# Nanobody variants against a putative heavy-metal chelation protein

The target is a putative heavy-metal chelation domain-containing protein from Methanococcales, or possibly one domain of it.

Target sequence: MIDFKSELEKIATENNLLDETIEIKPVNVNLESKTIDDYPLMQGKEFLLRAFFKGDVGDAFTNNLVEFNGKLSEVIASGSNQMMIAALNSVMKHLKMVEKSEHCIKGEPEVCAKELSEFLMEEYGKEIKIGVIGYHPAIIRQMVTTFGKDNVIATDMDLDTIGRLRQGIVIMHGSMNEHLIENSDIVLSTGSTAANGSLEEILSYTKKYDKRIIFYGTTVACAAKMLNLERFCALGK

The binder is a nanobody (VHH) of 115 residues.

Starting sequence: QLQLVESGGGLVQAGGSMRLSCAASRNIDRLYVGWHRQAPGKQRELVAKIFNSRTRYADSVKGRFTISRDNTKNTVYLQMNSLKVEDTAVYYCAAVGTSPYWNYWGQGTQVTVSS

A model of the two together, with the target as the first chain:
Amino acid sequence: MIDFKSELEKIATENNLLDETIEIKPVNVNLESKTIDDYPLMQGKEFLLRAFFKGDVGDAFTNNLVEFNGKLSEVIASGSNQMMIAALNSVMKHLKMVEKSEHCIKGEPEVCAKELSEFLMEEYGKEIKIGVIGYHPAIIRQMVTTFGKDNVIATDMDLDTIGRLRQGIVIMHGSMNEHLIENSDIVLSTGSTAANGSLEEILSYTKKYDKRIIFYGTTVACAAKMLNLERFCALGK
Amino acid sequence: QLQLVESGGGLVQAGGSMRLSCAASRNIDRLYVGWHRQAPGKQRELVAKIFNSRTRYADSVKGRFTISRDNTKNTVYLQMNSLKVEDTAVYYCAAVGTSPYWNYWGQGTQVTVSS
Repeated sequence: MIDFKSELEKIATENNLLDETIEIKPVNVNLESKTIDDYPLMQGKEFLLRAFFKGDVGDAFTNNLVEFNGKLSEVIASGSNQMMIAALNSVMKHLKMVEKSEHCIKGEPEVCAKELSEFLMEEYGKEIKIGVIGYHPAIIRQMVTTFGKDNVIATDMDLDTIGRLRQGIVIMHGSMNEHLIENSDIVLSTGSTAANGSLEEILSYTKKYDKRIIFYGTTVACAAKMLNLERFCALGK
Repeated sequence: QLQLVESGGGLVQAGGSMRLSCAASRNIDRLYVGWHRQAPGKQRELVAKIFNSRTRYADSVKGRFTISRDNTKNTVYLQMNSLKVEDTAVYYCAAVGTSPYWNYWGQGTQVTVSS
């Protein structure tokens, strides 16, 4: 069980940061892709929260908008996982515990996806089978382009994507995550799994089937540090 | 839990050949598997690794060693040809699990190359 509150409280206490000011607000991210227009952020299904802490930035995708300006101790008291994730990303960045905690600008998702595909091609070759947990159109499209549609499986929890053909493959319901993990060589997951509480279940399946999992993006930065998870984010800040 | 058991080590004269086997306790068809070695007083080093048909070798063994697998037997092999005294080491079979690091290790098999 990931306990973002206890971890933020621990780090803030140990570094005397409880009384320091933090600002958390929604930010506009202009994802410009002429061939991919169904990102949850562009459809209003997800929002980007950005925490500003002592000159450092931490981001979290969320489906609940909040704004906050005040003491870090008040974020800890808030009970908002979304705010605590953004805050943790910014605080851990400030303490140099993580890198690349700020989300992308135009074109960066496609560049990050391409670099990930090149890494996987170099390490595993063309015959790798890839599971993608959480609908991320740039990742899925790039994996399909590089490795072929028959070698990519994807799941999501959004009823508007489940059962639909997206990026050349049919998206399965997230209840199929065990099937996805068992039938993949590598699992790619977005940070939304940390935010929605499914991460522990996913990690239990990857351990059961001995599957390497790579977390994509900056939202997962704090969770990856807390749990010593592998993260890939080529162009985040 | 994955268990790996090496076999095939022993004493061999320089210039000779030897084949090591790594038997897995379950299906490893879709895992990265590798051979590592540790000579006395030295750090353990990767010798060769295999995923599906993709193989990689340390420069010191390239052209002399061949890694292969038999998926019907859950076994990975290391064919070692043109052996040199400096190939003397304990050889370990390993597999990658849920992290970028080798998670599963055999107990090792000694290879001794005599001049």

The site on the target spans helix, loop and strand. One side runs from M121 to K129 and includes three glutamates and the aromatic Y124. The other runs from T206 to I213 and includes D210 and R212. Target D185 also lies in the site.

Numbering is sequential along each chain and follows no antibody scheme. The binder's three variable loops are called CDR1, CDR2 and CDR3. All structures and outcomes here come from computation, with nothing measured in the laboratory. Each trial edits the baseline, meaning the best design so far, and is compared with it.

1. R30E reverses a charge in the binder's CDR1, where arginine forms a salt bridge with target D185, hydrogen-bonds to the backbone of E127 and rests against K129. The variant is predicted to bind far less strongly. No reliable placement on the target emerges, so its contacts are unknown. Glutamate cannot donate that hydrogen bond and probably repels D185. The baseline stays.

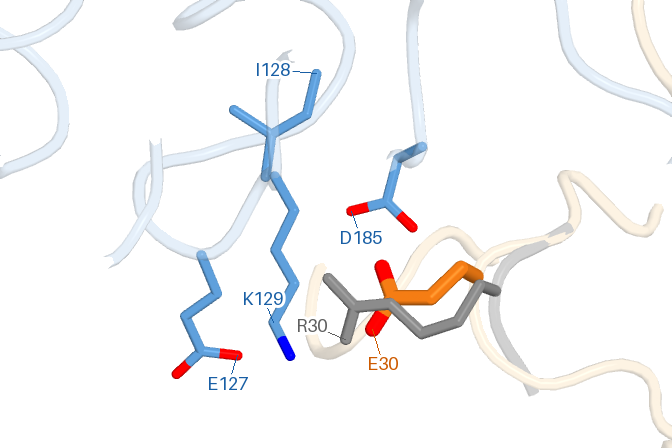
R30E overlaid on the baseline pose, with the old side chain gray, the new one orange and target E127, I128, K129 and D185 blue. Here and below, any dashes link polar atoms that lie close in one sampled model; the description keeps to bonds found in a majority of the models.

2. S53T adds a methyl group to a CDR2 serine that only grazes target E127. Should the binder carry this edit, its computed affinity holds roughly steady. Threonine makes no consistent contact, while binder R56 gains packing against target E122 and binder R30 loses its packing against target K129. The position seems to tolerate a little extra bulk, but the edit is not kept.

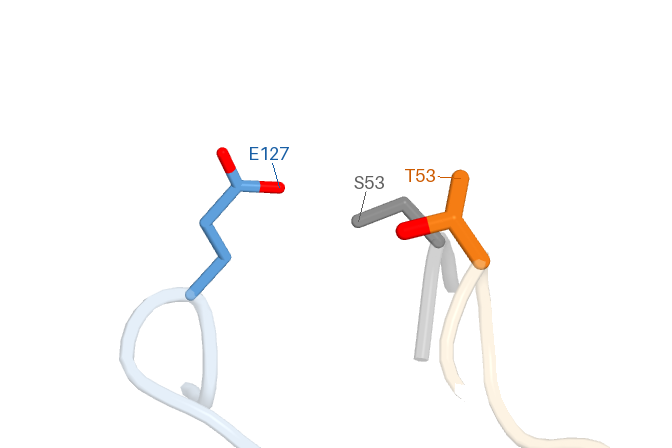
S53T beside target E127.

3. K49D puts an acid in place of the CDR2 lysine that forms a salt bridge with target E123. Under this variant, the modelled interaction is heavily disfavoured, and the binder has no dependable position. Aspartate is shorter and oppositely charged, so it likely turns an attraction to E123 into a repulsion. Lysine stays.

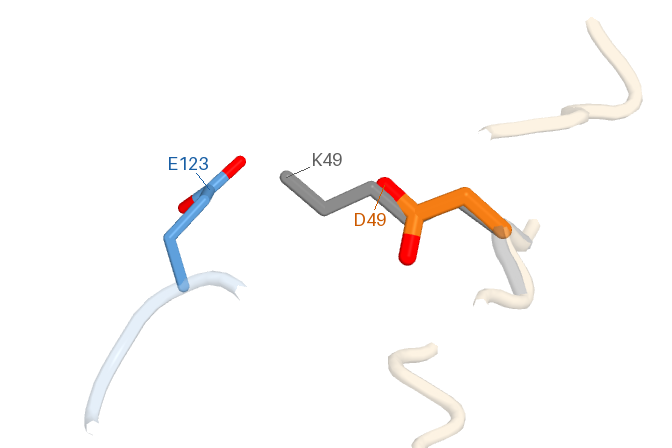
K49D overlaid on the baseline pose, with target E123.

4. G97E gives a side chain to a CDR3 glycine that lightly brushes target D210, K211 and R212. The edit appears to impair predicted binding severely, leaving the bound arrangement uncertain. There may be no room for glutamate, its charge may be unwelcome near D210, or the loop may need glycine's backbone freedom. The edit is dropped.

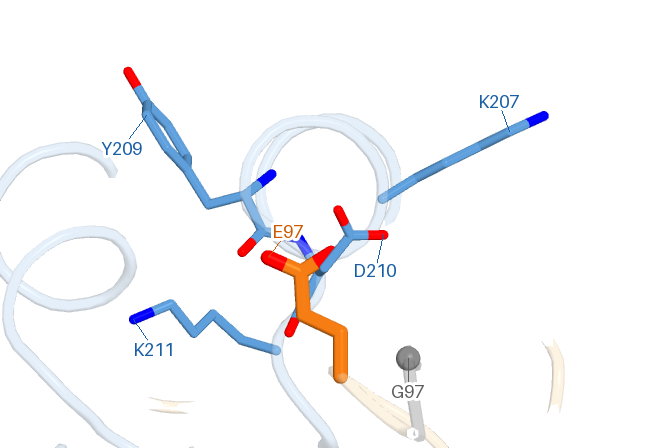
G97E overlaid on the baseline pose, near target K207, Y209, D210 and K211.

5. F51M and G97Q come together. The ring of binder F51, in CDR2, lies against target Y124 and D185, while binder G97 skims the target loop from D210 to R212. With both edits introduced, the expected affinity falls sharply, and no trustworthy complex results. Methionine lacks the flat ring, and glutamine may crowd the loop even without a charge, but their effects cannot be separated. Neither is kept.

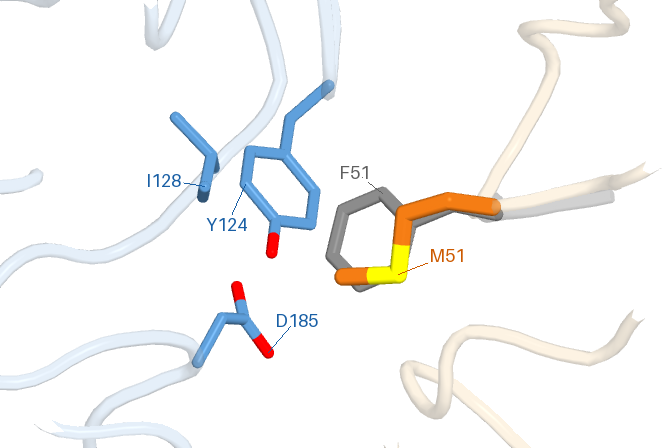
F51M with target Y124, I128 and D185.

6. F51V shrinks the same ring to a small branched side chain, and T98H replaces a CDR3 threonine that nestles against target T206, K207 and D210. This variant is predicted to bind much more weakly and cannot be placed with confidence. Valine may fall short of target Y124, or histidine may be too bulky for the threonine's space. The baseline is unchanged.

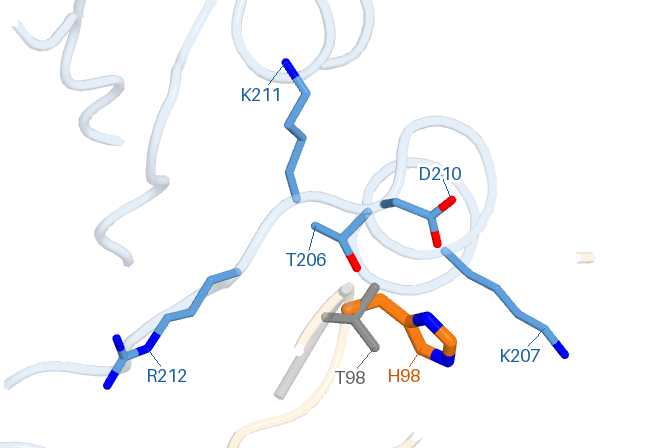
T98H among target T206, K207, D210, K211 and R212.

7. F51I again changes the residue facing target Y124 and D185, this time alongside R54Q. Binder R54, in CDR2, has a salt bridge to target E122 and a hydrogen bond to its backbone, and leans on Y124. Should the binder carry both edits, its modelled affinity drops steeply, with no clear binding geometry. All three replacements of F51 remove an aromatic ring, which suggests that the ring matters, although each comes with a second edit. Both edits are discarded.

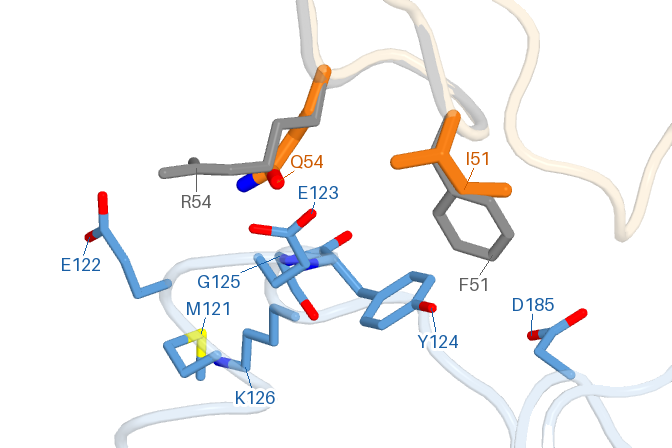
R54Q and F51I overlaid on the baseline pose, with target M121 through K126 and D185.

8. L31D swaps a CDR1 leucine that touches target D210 for an acid. Under this variant, the predicted interaction is essentially unaffected. Aspartate has no lasting contact with the target, and binder T98 picks up packing against target K211. The leucine contact probably contributes little, and the new charge may be harmless because it stays clear of D210. The baseline keeps leucine.

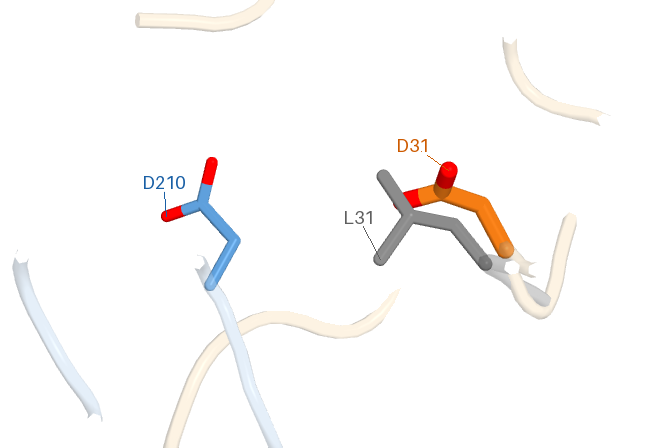
L31D beside target D210.

9. R54K keeps the positive charge facing target E122 and Y124, while P100D replaces a CDR3 proline that sits against target E230. The pair appears to impair computed binding greatly, and the complex is too uncertain to read. Lysine may not reproduce the contacts of arginine's broad, flat tip. Equally, aspartate may loosen the loop or repel E230. Neither edit goes forward.

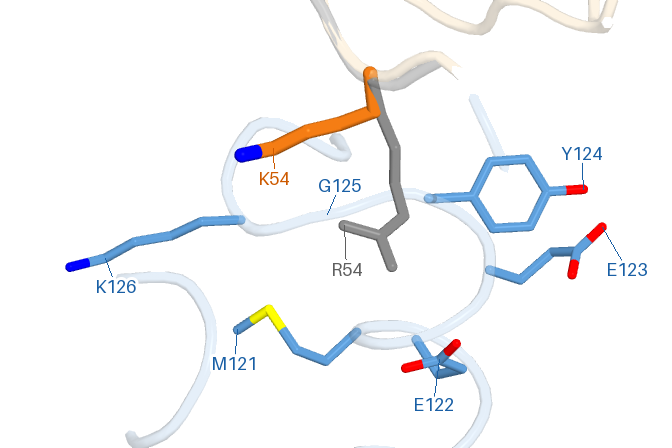
R54K overlaid on the baseline pose, with target M121 through K126.

10. R54Y puts a neutral aromatic residue in place of the arginine that pairs with target E122 and leans on Y124. With this edit introduced, the predicted affinity rises. The salt bridge is gone, but tyrosine hydrogen-bonds to the backbone of target M121 and E122 and lies along E122, E123, Y124 and G125. Binder Y32 also gains a hydrogen bond to the side chain of target E123. The broader fit probably outweighs the lost charge pair. R54Y enters the baseline.

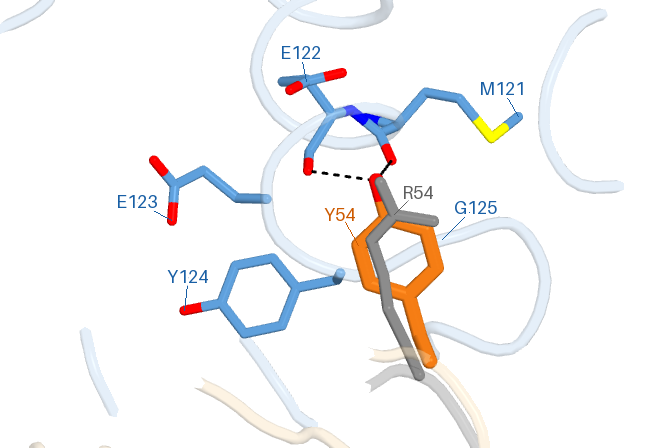
R54Y with target M121, E122, E123, Y124 and G125.

11. Y32L and Y101S replace two binder tyrosines. Y32, in CDR1, hydrogen-bonds to the backbone and side chain of target E123 and rests on Y124, whereas Y101, in CDR3, has no regular target contact. The variant is expected to bind far more strongly. Leucine keeps only the packing against Y124, and serine stays out of contact. Binder K49 now packs against target E123 and bonds to the E122 backbone, and binder F51 reaches target I128. Meanwhile binder R56 loses its salt bridge to target E122, and binder T98 its packing against target K207. The smaller leucine may let CDR2 settle closer, but an indirect effect of Y101S is also possible. Both edits join R54Y in the baseline.

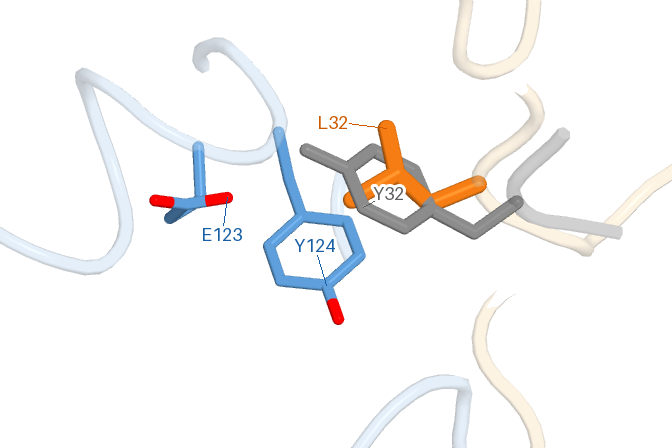
Y32L beside target E123 and Y124.

12. S99D adds a negative charge in CDR3, where serine makes only glancing contact with target R212. Should the binder carry this edit, its computed affinity falls a long way. Aspartate finds no stable partner, not even R212. In CDR2, S53 loses a hydrogen bond to target E127, and Y54 loses its bond to the target M121 backbone and its packing against E123. Local contacts do not explain the result, though these losses suggest that the binder shifts. Serine stays.

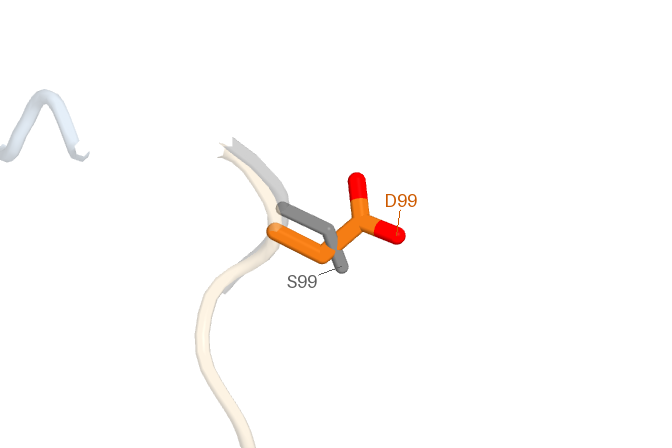
S99D, with no target residue near enough to draw.

13. R30E is now combined with T98Y. In this baseline, binder R30 pairs with target D185 and bonds to the E127 backbone, while binder T98 fits against target T206 and hydrogen-bonds to its backbone and to D210. Under this variant, the modelled interaction is strongly disfavoured, and no credible placement emerges. Given trial 1, the charge reversal could be enough, so the cost of the bulky tyrosine is unknown. Neither edit is kept.

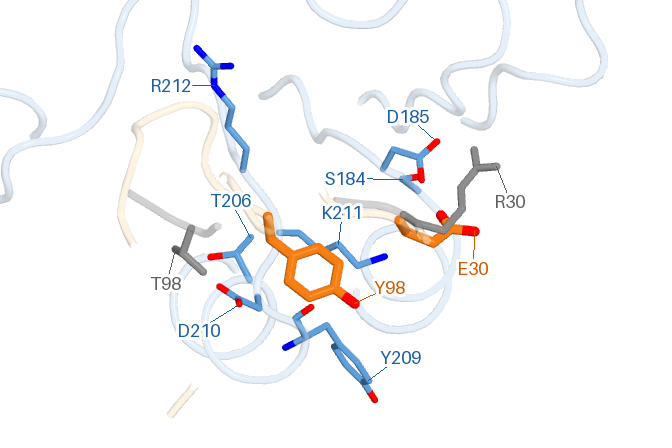
T98Y and R30E overlaid on the baseline pose, with target residues including D185, T206 and D210.

14. K49A trims away the binder lysine that forms a salt bridge with target E123, packs against it and bonds to the E122 backbone. The edit appears to weaken predicted binding drastically, leaving the binder's position unresolved. Alanine adds no opposing charge, so losing the lysine seems costly in itself, even without the repulsion proposed for K49D. The baseline stands.

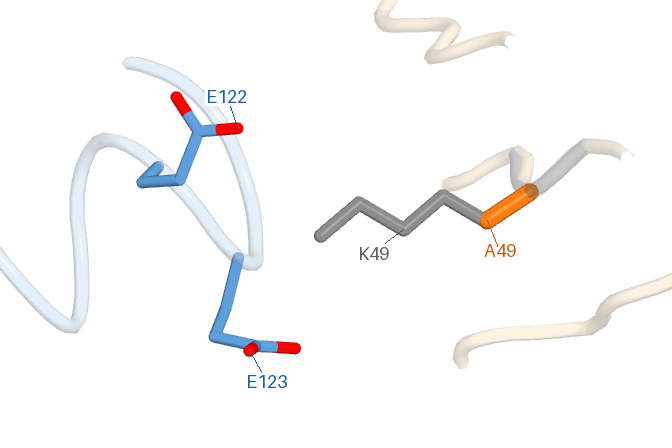
K49A overlaid on the baseline pose, with target E122 and E123.

The best design of the series carries Y32L, R54Y and Y101S. It ranks far above the start in predicted binding, and its interface is modelled with moderate confidence.

Final sequence: QLQLVESGGGLVQAGGSMRLSCAASRNIDRLLVGWHRQAPGKQRELVAKIFNSYTRYADSVKGRFTISRDNTKNTVYLQMNSLKVEDTAVYYCAAVGTSPSWNYWGQGTQVTVSS

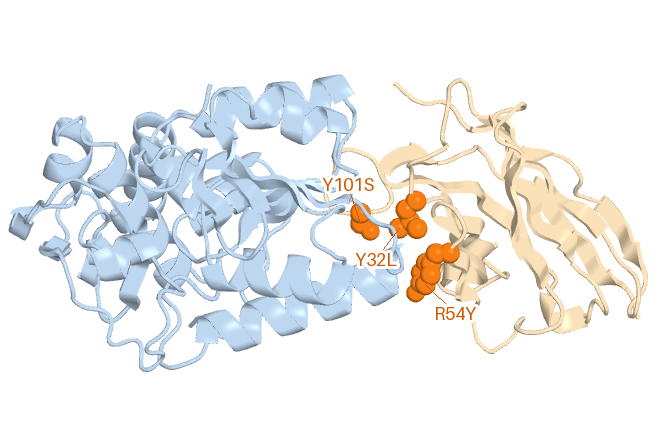
The whole final complex, with the target pale blue, the binder pale orange and the side chains changed by Y32L, R54Y and Y101S as orange spheres.

Against this target, the predictions favour long, positive side chains at binder positions 30 and 49, with arginine facing target D185 and lysine facing target E123. At position 54 they prefer tyrosine to arginine, probably because it covers the target from M121 to G125 and bonds to the backbone there. Around target Y124 they favour nonpolar packing from binder F51 and L32, although F51 is never changed alone and L32 shares its credit with S101. On the other side of the site, the best design holds target D210 with binder R26, T98 and Y104, and target R212 with binder V96 and the backbone of G97.

The predictions argue against acids at binder positions 30, 49, 97 and 99, and against cutting K49 back to alanine. Less certainly, they discourage removing the ring at 51 or adding bulk at 98. Positions 31 and 53 look more forgiving, at least for aspartate and threonine respectively in the starting design.